Engineer: A tryptophan sits among arginines on a helix of our target, phosphinothricin acetyltransferase, and an 86-residue minibinder lies against that helix.

The target sequence is MTTQHVIRDATEADLAAIVEIYNHAVEHTTAIWNEALIDVDNRRAWLELRRARGFPVLVAEVDGRVAGYASYGDWRSFDGYRHTVEHSVYIDKDHRGAGLGKALMLALIERAKAGNVHVMIAAIEAGNAASIALHEKLGFHLVGIHREVGTKFGRWLDLAAMELMIAR

The starting binder is GDIEEILRLLEDFADMRSDDPESVFRVILREVRKANTREEKERFAKLMRILARLLASQHRQGKMSDEEFEDYKRKIERGERELFER

A model of the two together, with the target as the first chain:
Amino acid sequence: MTTQHVIRDATEADLAAIVEIYNHAVEHTTAIWNEALIDVDNRRAWLELRRARGFPVLVAEVDGRVAGYASYGDWRSFDGYRHTVEHSVYIDKDHRGAGLGKALMLALIERAKAGNVHVMIAAIEAGNAASIALHEKLGFHLVGIHREVGTKFGRWLDLAAMELMIAR
Amino acid sequence: GDIEEILRLLEDFADMRSDDPESVFRVILREVRKANTREEKERFAKLMRILARLLASQHRQGKMSDEEFEDYKRKIERGERELFER
Repeated sequence: MTTQHVIRDATEADLAAIVEIYNHAVEHTTAIWNEALIDVDNRRAWLELRRARGFPVLVAEVDGRVAGYASYGDWRSFDGYRHTVEHSVYIDKDHRGAGLGKALMLALIERAKAGNVHVMIAAIEAGNAASIALHEKLGFHLVGIHREVGTKFGRWLDLAAMELMIAR
Repeated sequence: GDIEEILRLLEDFADMRSDDPESVFRVILREVRKANTREEKERFAKLMRILARLLASQHRQGKMSDEEFEDYKRKIERGERELFER
């Protein structure tokens, strides 16, 4: 059975769900290499900041519920990097394996094309083979592995750097 | 002062890559004092409100004392008044 979903811009009504997905990623996964939890005020500020820069925040909605979100922002701060973005994508724990990550990423890439993005960077914990495989299918290529540059859950983590050339 | 610098500093604070809201406040205030057009003033007022929201978040999570939070609130209110009373 095909999972029906809608990909759309986030609104303030989505922030509670975004917070739940973010905090789950912090507490239970290697997707976010930070231990601090956030609240709705934090993500409201974040949403405003992304909008001020013209960066999209997209949600995947399934049966009226937010099941994932994705965004991109600056990769690095010096002005010469202004055409390069780094993205993140997060899927609600109860909706993984249903193609939502791919759907969000395809929509985000279309926004990047419209936004004159030249390169999109992915930074993925190297043991996340499913994410790496998805990104390869979307046209990202592996640039390299930064060994032991992060730590979480009492162990060293490797970072897979991947990139997609957007513009033509 | 570059608005892009302020936006990046605020995002770093929001994602807890920085714990120095005083530096962000100083950069915003410096640019507030240079604002001339209504559009510029409204933009910096919005940035001050974003900082206030992030500080409230940190305070609610126990990362800031009541006294520190009240001090930052007063600084933000003063900065907003400077935008529209000058």

How does it sit?

Analyst: Structures and outcomes here are all computed, with nothing measured in a lab. Binder helices 1 and 3 cover the target helix from D41 to R53, which includes that tryptophan, W46, and the binder also reaches the preceding loop. Each candidate is compared with the baseline, the best design so far.

Engineer: What's the verdict on F13I+D15E+R53Y?

Analyst: Favorable: stronger predicted binding, so this becomes the baseline. Binder Y53 still lies against target R44 and A45, giving up the arginine's salt bridge to E48 but also its like-charge encounter with R44. The longer binder E15 keeps its salt bridge to target R43 and adds a hydrogen bond to W46. Position 13 has no steady contact either way. Both interface changes could contribute.

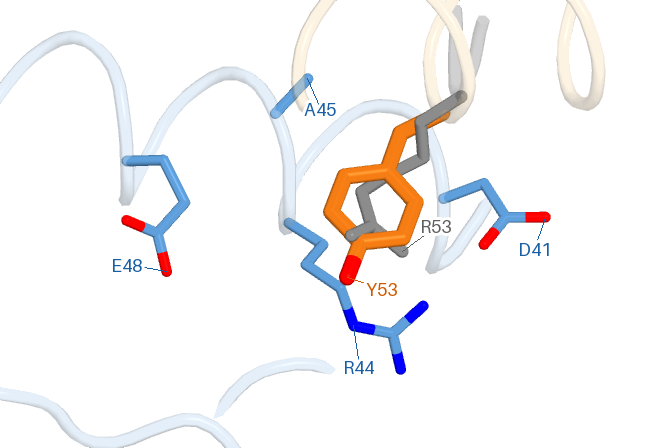
Binder R53Y by target D41, R44, A45 and E48, with the old side chain gray, the new one orange and target residues blue. The close-ups each come from a single predicted structure, whose polar contacts are dashed; the text goes by what most predictions agree on, which may be fewer bonds.

Engineer: Does E4L+S57I+R60K impair binding?

Analyst: Yes, severely in the prediction, which no longer places the binder reliably. In the baseline, binder E4 only grazes target R53, but S57 hydrogen-bonds to target D39, and R60 forms salt bridges with D39 and D41. Isoleucine lacks the hydroxyl and lysine has a shorter reach, so I suspect those replacements.

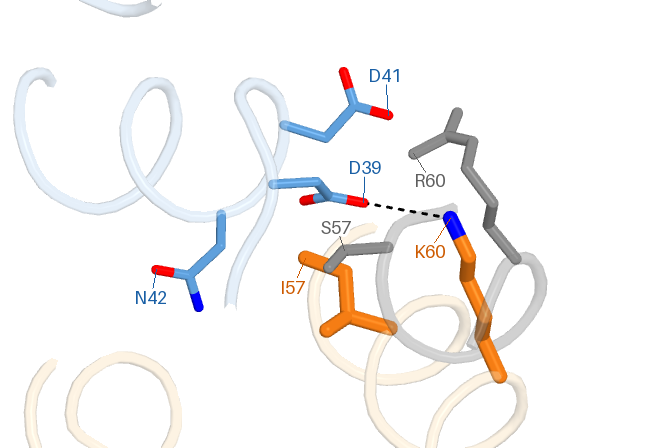
Binder S57I+R60K by target D39, D41 and N42.

Engineer: Would I50T+A56F bind better or worse than the baseline?

Analyst: Neither; it's predicted to be about the same, and isn't kept. Binder T50 retains target A45 and L49 while letting go of E48. F56, like the alanine, only brushes target D41, so its ring finds little to do.

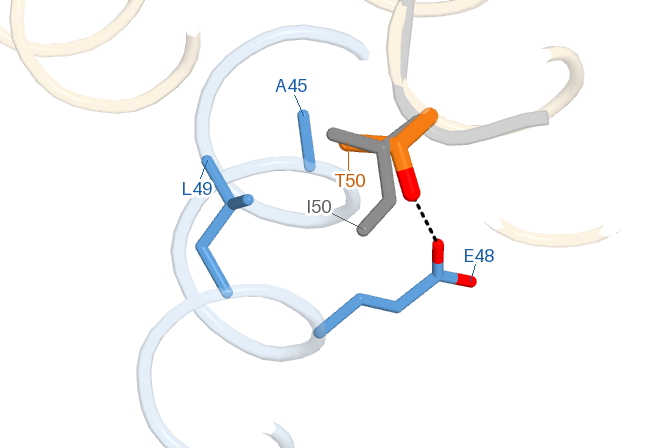
Binder I50T by target A45, E48 and L49.

Engineer: How does predicted affinity change with L7M+R8H+A14E?

Analyst: It falls sharply, with no dependable pose. In the baseline, binder L7 rests against target A52 and R53, R8 pairs with target D74, and the backbone of A14 hydrogen-bonds to target N42 and R43. Glutamate may crowd that close approach, and histidine may lose the charge pair.

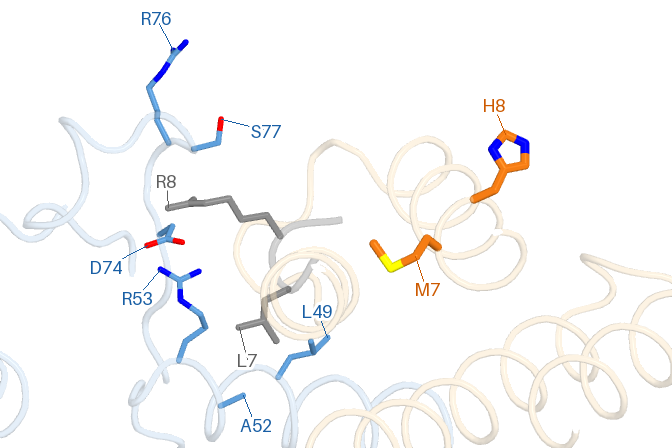
Binder R8H+L7M laid onto the earlier pose, by target L49, A52, R53, D74, R76 and S77.

Engineer: What's the verdict on E4M+I76L?

Analyst: Favorable: predicted binding strengthens, and both replacements carry forward. Binder M4 settles against target R53, which the glutamate hardly reached; an arginine's long stem can suit a nonpolar neighbor. Binder position 76 has no steady target contact, though an indirect contribution is possible.

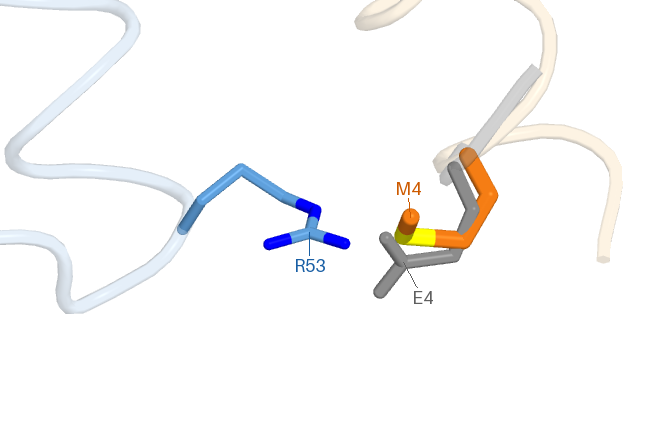
Binder E4M by target R53.

Engineer: Does M4E+S57A impair binding?

Analyst: Yes, predicted binding is impaired, so the baseline stays. Binder position 4 loses target R53, while A57 still touches target N42 but loses D41 and the hydrogen bond to D39. Either loss could matter.

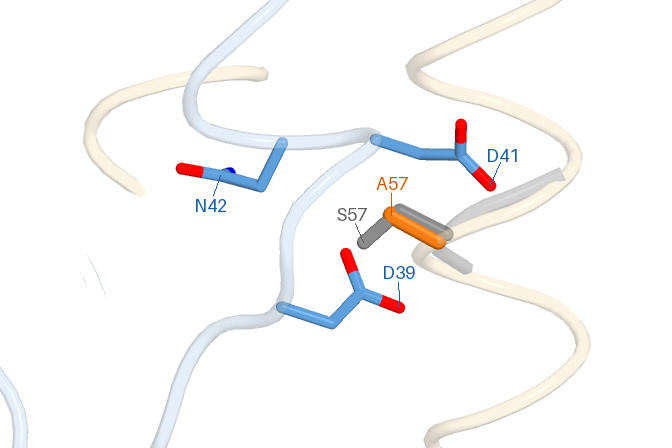
Binder S57A by target D39, D41 and N42.

Engineer: Would E11D+I13D+L54A bind better or worse?

Analyst: Far worse in the prediction, and its placement is uncertain. Baseline E11 forms a salt bridge with target R50, L54 covers target A45, and I13 skims target N42. Shortening the first two could weaken those contacts, while a charge at 13 might unsettle the binder's fold.

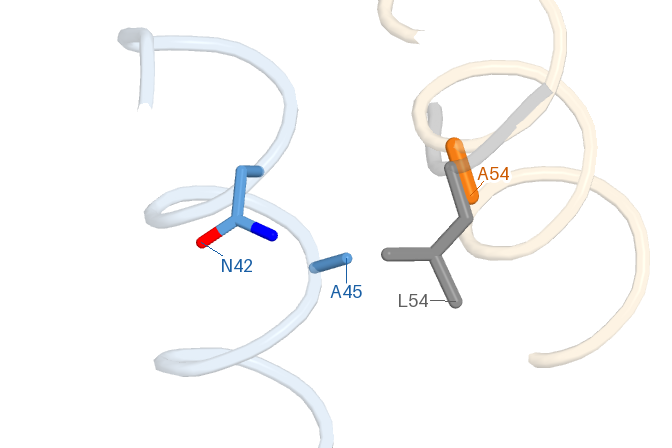
Binder L54A laid onto the earlier pose, by target N42 and A45.

Engineer: Describe the change in predicted affinity from L7Y+A56S.

Analyst: It holds steady, and the baseline stands. Binder Y7 keeps target R53 and adds A52, with no evident benefit. Position 56 remains at the fringe of target D41.

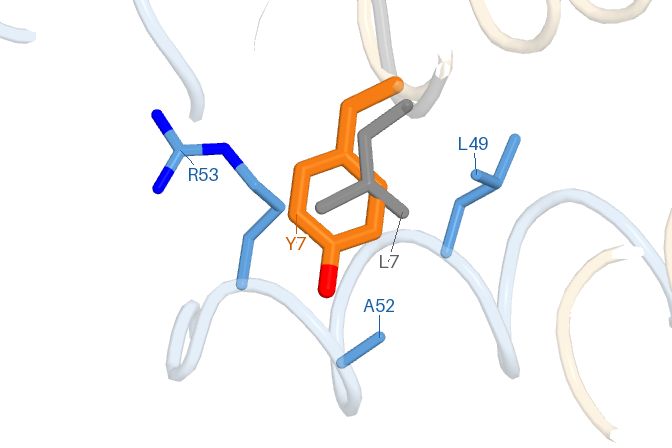
Binder L7Y by target L49, A52 and R53.

Engineer: What's the verdict on L7I+M16G+Y53F?

Analyst: Indifferent: no real change in predicted binding, so it isn't adopted. Binder I7 keeps target R53, and F53 keeps target R44 and A45 while adding D41, suggesting the tyrosine hydroxyl is dispensable. G16 gives up target A36 and I38, and binder E11 trades its salt bridge with target R50 for contact with L49.

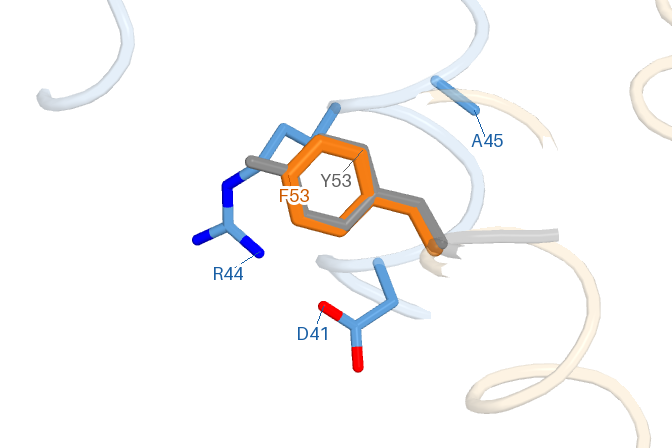
Binder Y53F by target D41, R44 and A45.

Engineer: Does L10A+I13S impair binding?

Analyst: Yes, predicted binding is much weaker, and the pose shifts. Binder A10 still meets target L49, but with far less side chain than leucine, and S13 loses a faint contact with target N42. Removing this much nonpolar bulk may loosen both the interface and the support for binder helix 1.

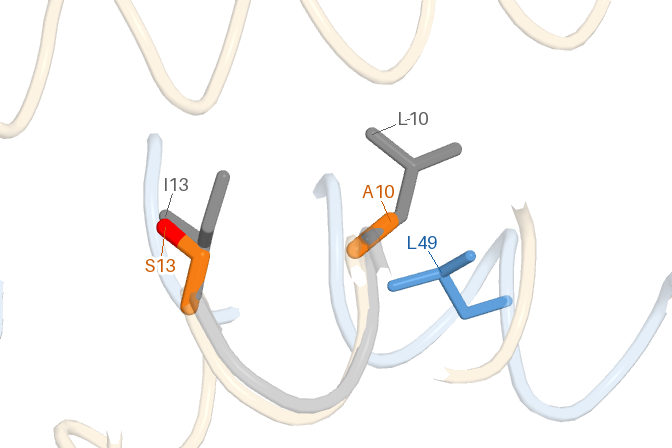
Binder L10A+I13S by target L49.

Engineer: Would E15D+I50Q+Y53L bind better or worse?

Analyst: Much worse, by prediction. Binder D15 retains the salt bridge to target R43 but loses the hydrogen bond to W46, and polar Q50 loses target L49. L53 still meets target R44 and A45 and adds D41, though it lacks a ring's flat face. The blame can't be divided.

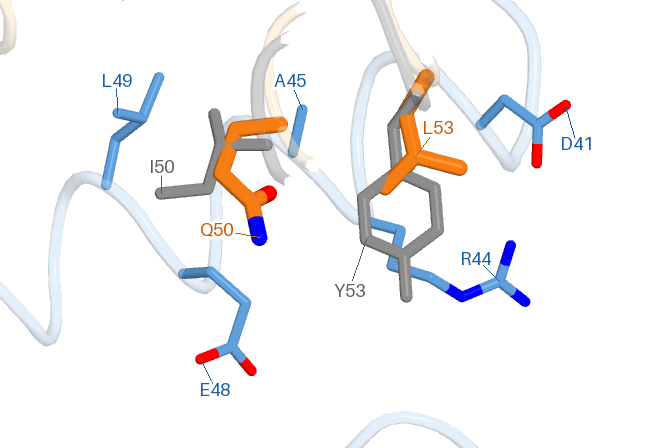
Binder Y53L+I50Q by target D41, R44, A45, E48 and L49.

Engineer: What happens to predicted affinity with L7I+S23P+Q61F?

Analyst: It rises, making this the baseline. Binder Q61 hydrogen-bonded to the backbone of target L37; F61 instead lies across L37, I38 and D39, plausibly covering the loop's nonpolar surface. Binder I7 keeps target R53, and P23 has no steady contact. Binder E11 again exchanges target R50 for L49. The ring is the likeliest contributor, but it isn't tested alone.

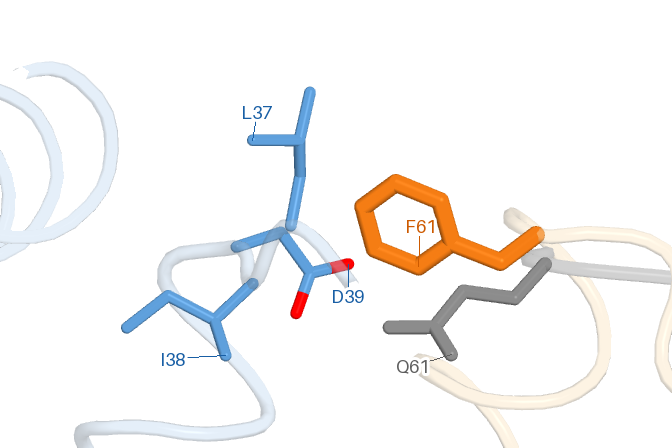
Binder Q61F by target L37, I38 and D39.

Engineer: What's the verdict on E11V+E15N+S57D?

Analyst: Very unfavorable: far weaker predicted binding. In this baseline, binder E11 pairs with target R53, and E15 with target R50 and W46. V11 keeps only target L49, and N15 hydrogen-bonds to target R43 instead. Binder D57 bonds to the backbone of target D39, but brings like charges together. Lost salt bridges and added repulsion probably compound.

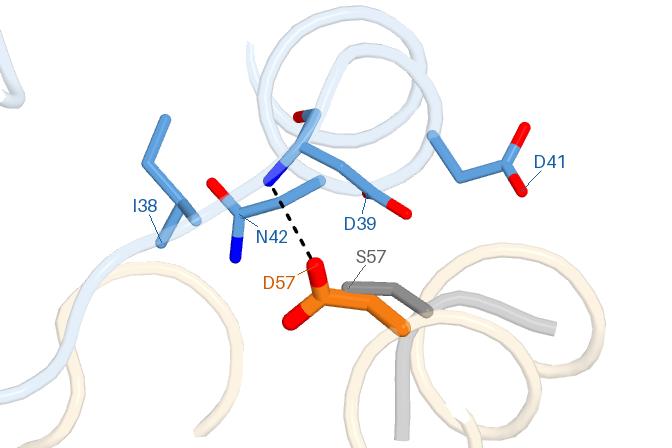
Binder S57D by target I38, D39, D41 and N42.

Engineer: Does I7M+I50V impair binding?

Analyst: No; predicted binding is left intact, and the baseline is unchanged. Binder M7 touches target L49 as well as R53, and the smaller V50 still reaches target A45, E48 and L49. Binder E11 regains its salt bridge to target R50, while binder K46 loses one to target E48.

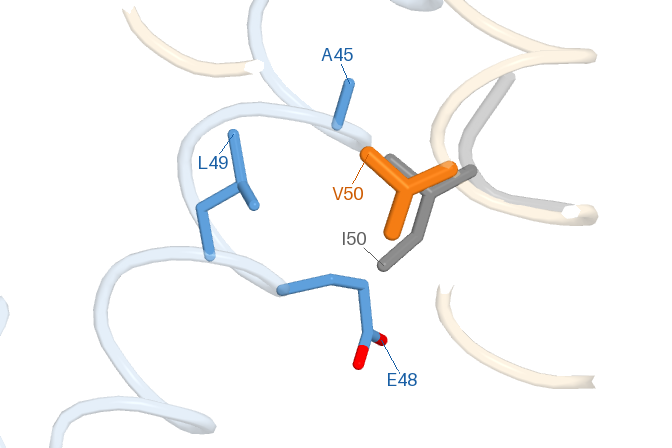
Binder I50V by target A45, E48 and L49.

Engineer: Would M16G+H59N bind better or worse?

Analyst: About the same in the prediction, so it isn't kept. Binder G16 gives up target A36 and I38 and only grazes N34, while position 59 has no steady contact either way. The methionine's contacts again look expendable.

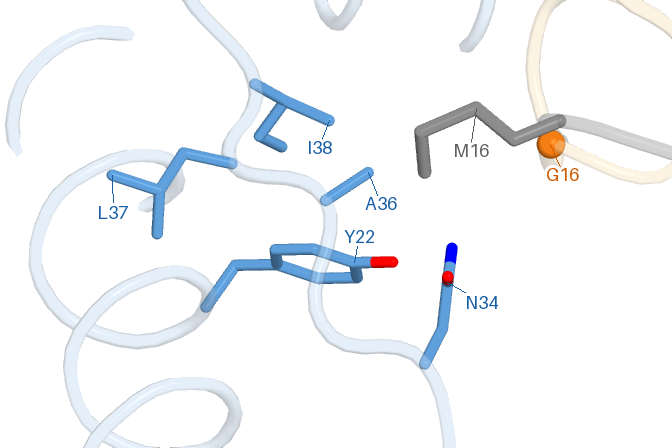
Binder M16G by target Y22, N34, A36, L37 and I38.

Engineer: Describe the change in predicted affinity from M16Q+I50V.

Analyst: It stays level, as does the baseline. Binder Q16 loses target I38 but stays against A36 and hydrogen-bonds to its backbone. V50 again preserves the isoleucine's contacts.

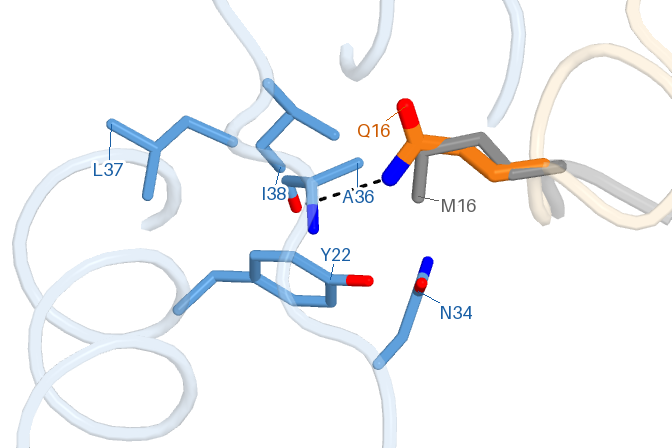
Binder M16Q by target Y22, N34, A36, L37 and I38.

Engineer: What's the verdict on E11S+I13V+R60P?

Analyst: Strongly unfavorable for predicted binding. Binder S11 loses the salt bridge to target R53 and scarcely reaches L49, and V13 drops a marginal contact with target N42. P60 loses the salt bridges to target D39 and D41, and proline may also distort binder helix 3.

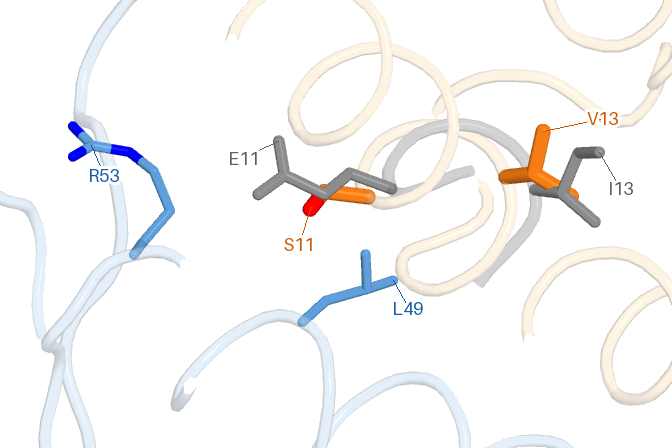
Binder E11S+I13V by target L49 and R53.

Engineer: Does A14K+E15F+Y53Q impair binding?

Analyst: Yes, predicted binding drops steeply, and no trustworthy pose emerges. Lysine at binder 14 would put bulk and positive charge beside target R43. F15 can't reproduce the glutamate's polar bonds to target W46 and R50, and Q53 removes the ring against target R44 and A45. Any of these might be responsible.

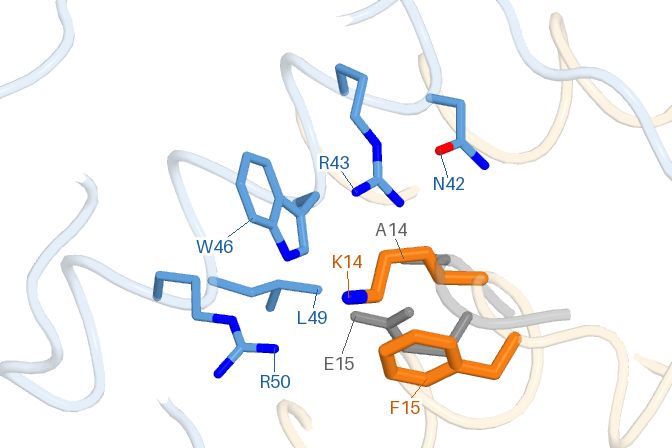
Binder A14K+E15F by target N42, R43, W46, L49 and R50.

Engineer: Which design is best overall?

Analyst: The one carrying E4M+L7I+F13I+D15E+S23P+R53Y+Q61F+I76L. Its predicted binding is far better than the start's, and its modelled interface is confident.

Its sequence is GDIMEIIRLLEDIAEMRSDDPEPVFRVILREVRKANTREEKERFAKLMRILAYLLASQHRFGKMSDEEFEDYKRKLERGERELFER

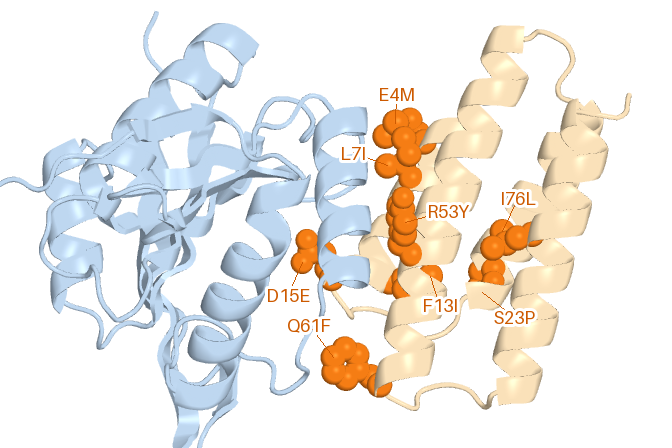
The final complex, with the target pale blue, the binder pale orange and side chains that differ from the start as orange spheres.

Engineer: What does this target want from a binder?

Analyst: The predictions favor nonpolar cover for its helix, bordered by matching charges, though grouped replacements make each assignment an inference. On binder helix 1, that means methionine at 4 against target R53, leucine at 10 against target L49, and a nonpolar residue at 13. Glutamates at 11 and 15 serve target R50, R53 and W46, and a small alanine at 14 lets the backbone approach target N42 and R43.

On binder helix 3, they favor isoleucine or valine at 50, an aromatic ring at 53 and leucine at 54, all around target A45. Serine at 57 and arginine at 60 suit the acidic patch of target D39 and D41, and phenylalanine at 61 covers target L37 and I38. Binder positions 7, 16 and 56 appear tolerant.

The changes to avoid, judging by the candidates predicted to lose, are shrinking binder 10 or 54, enlarging 14, shortening or neutralizing the glutamates at 11 and 15, and replacing S57 or R60.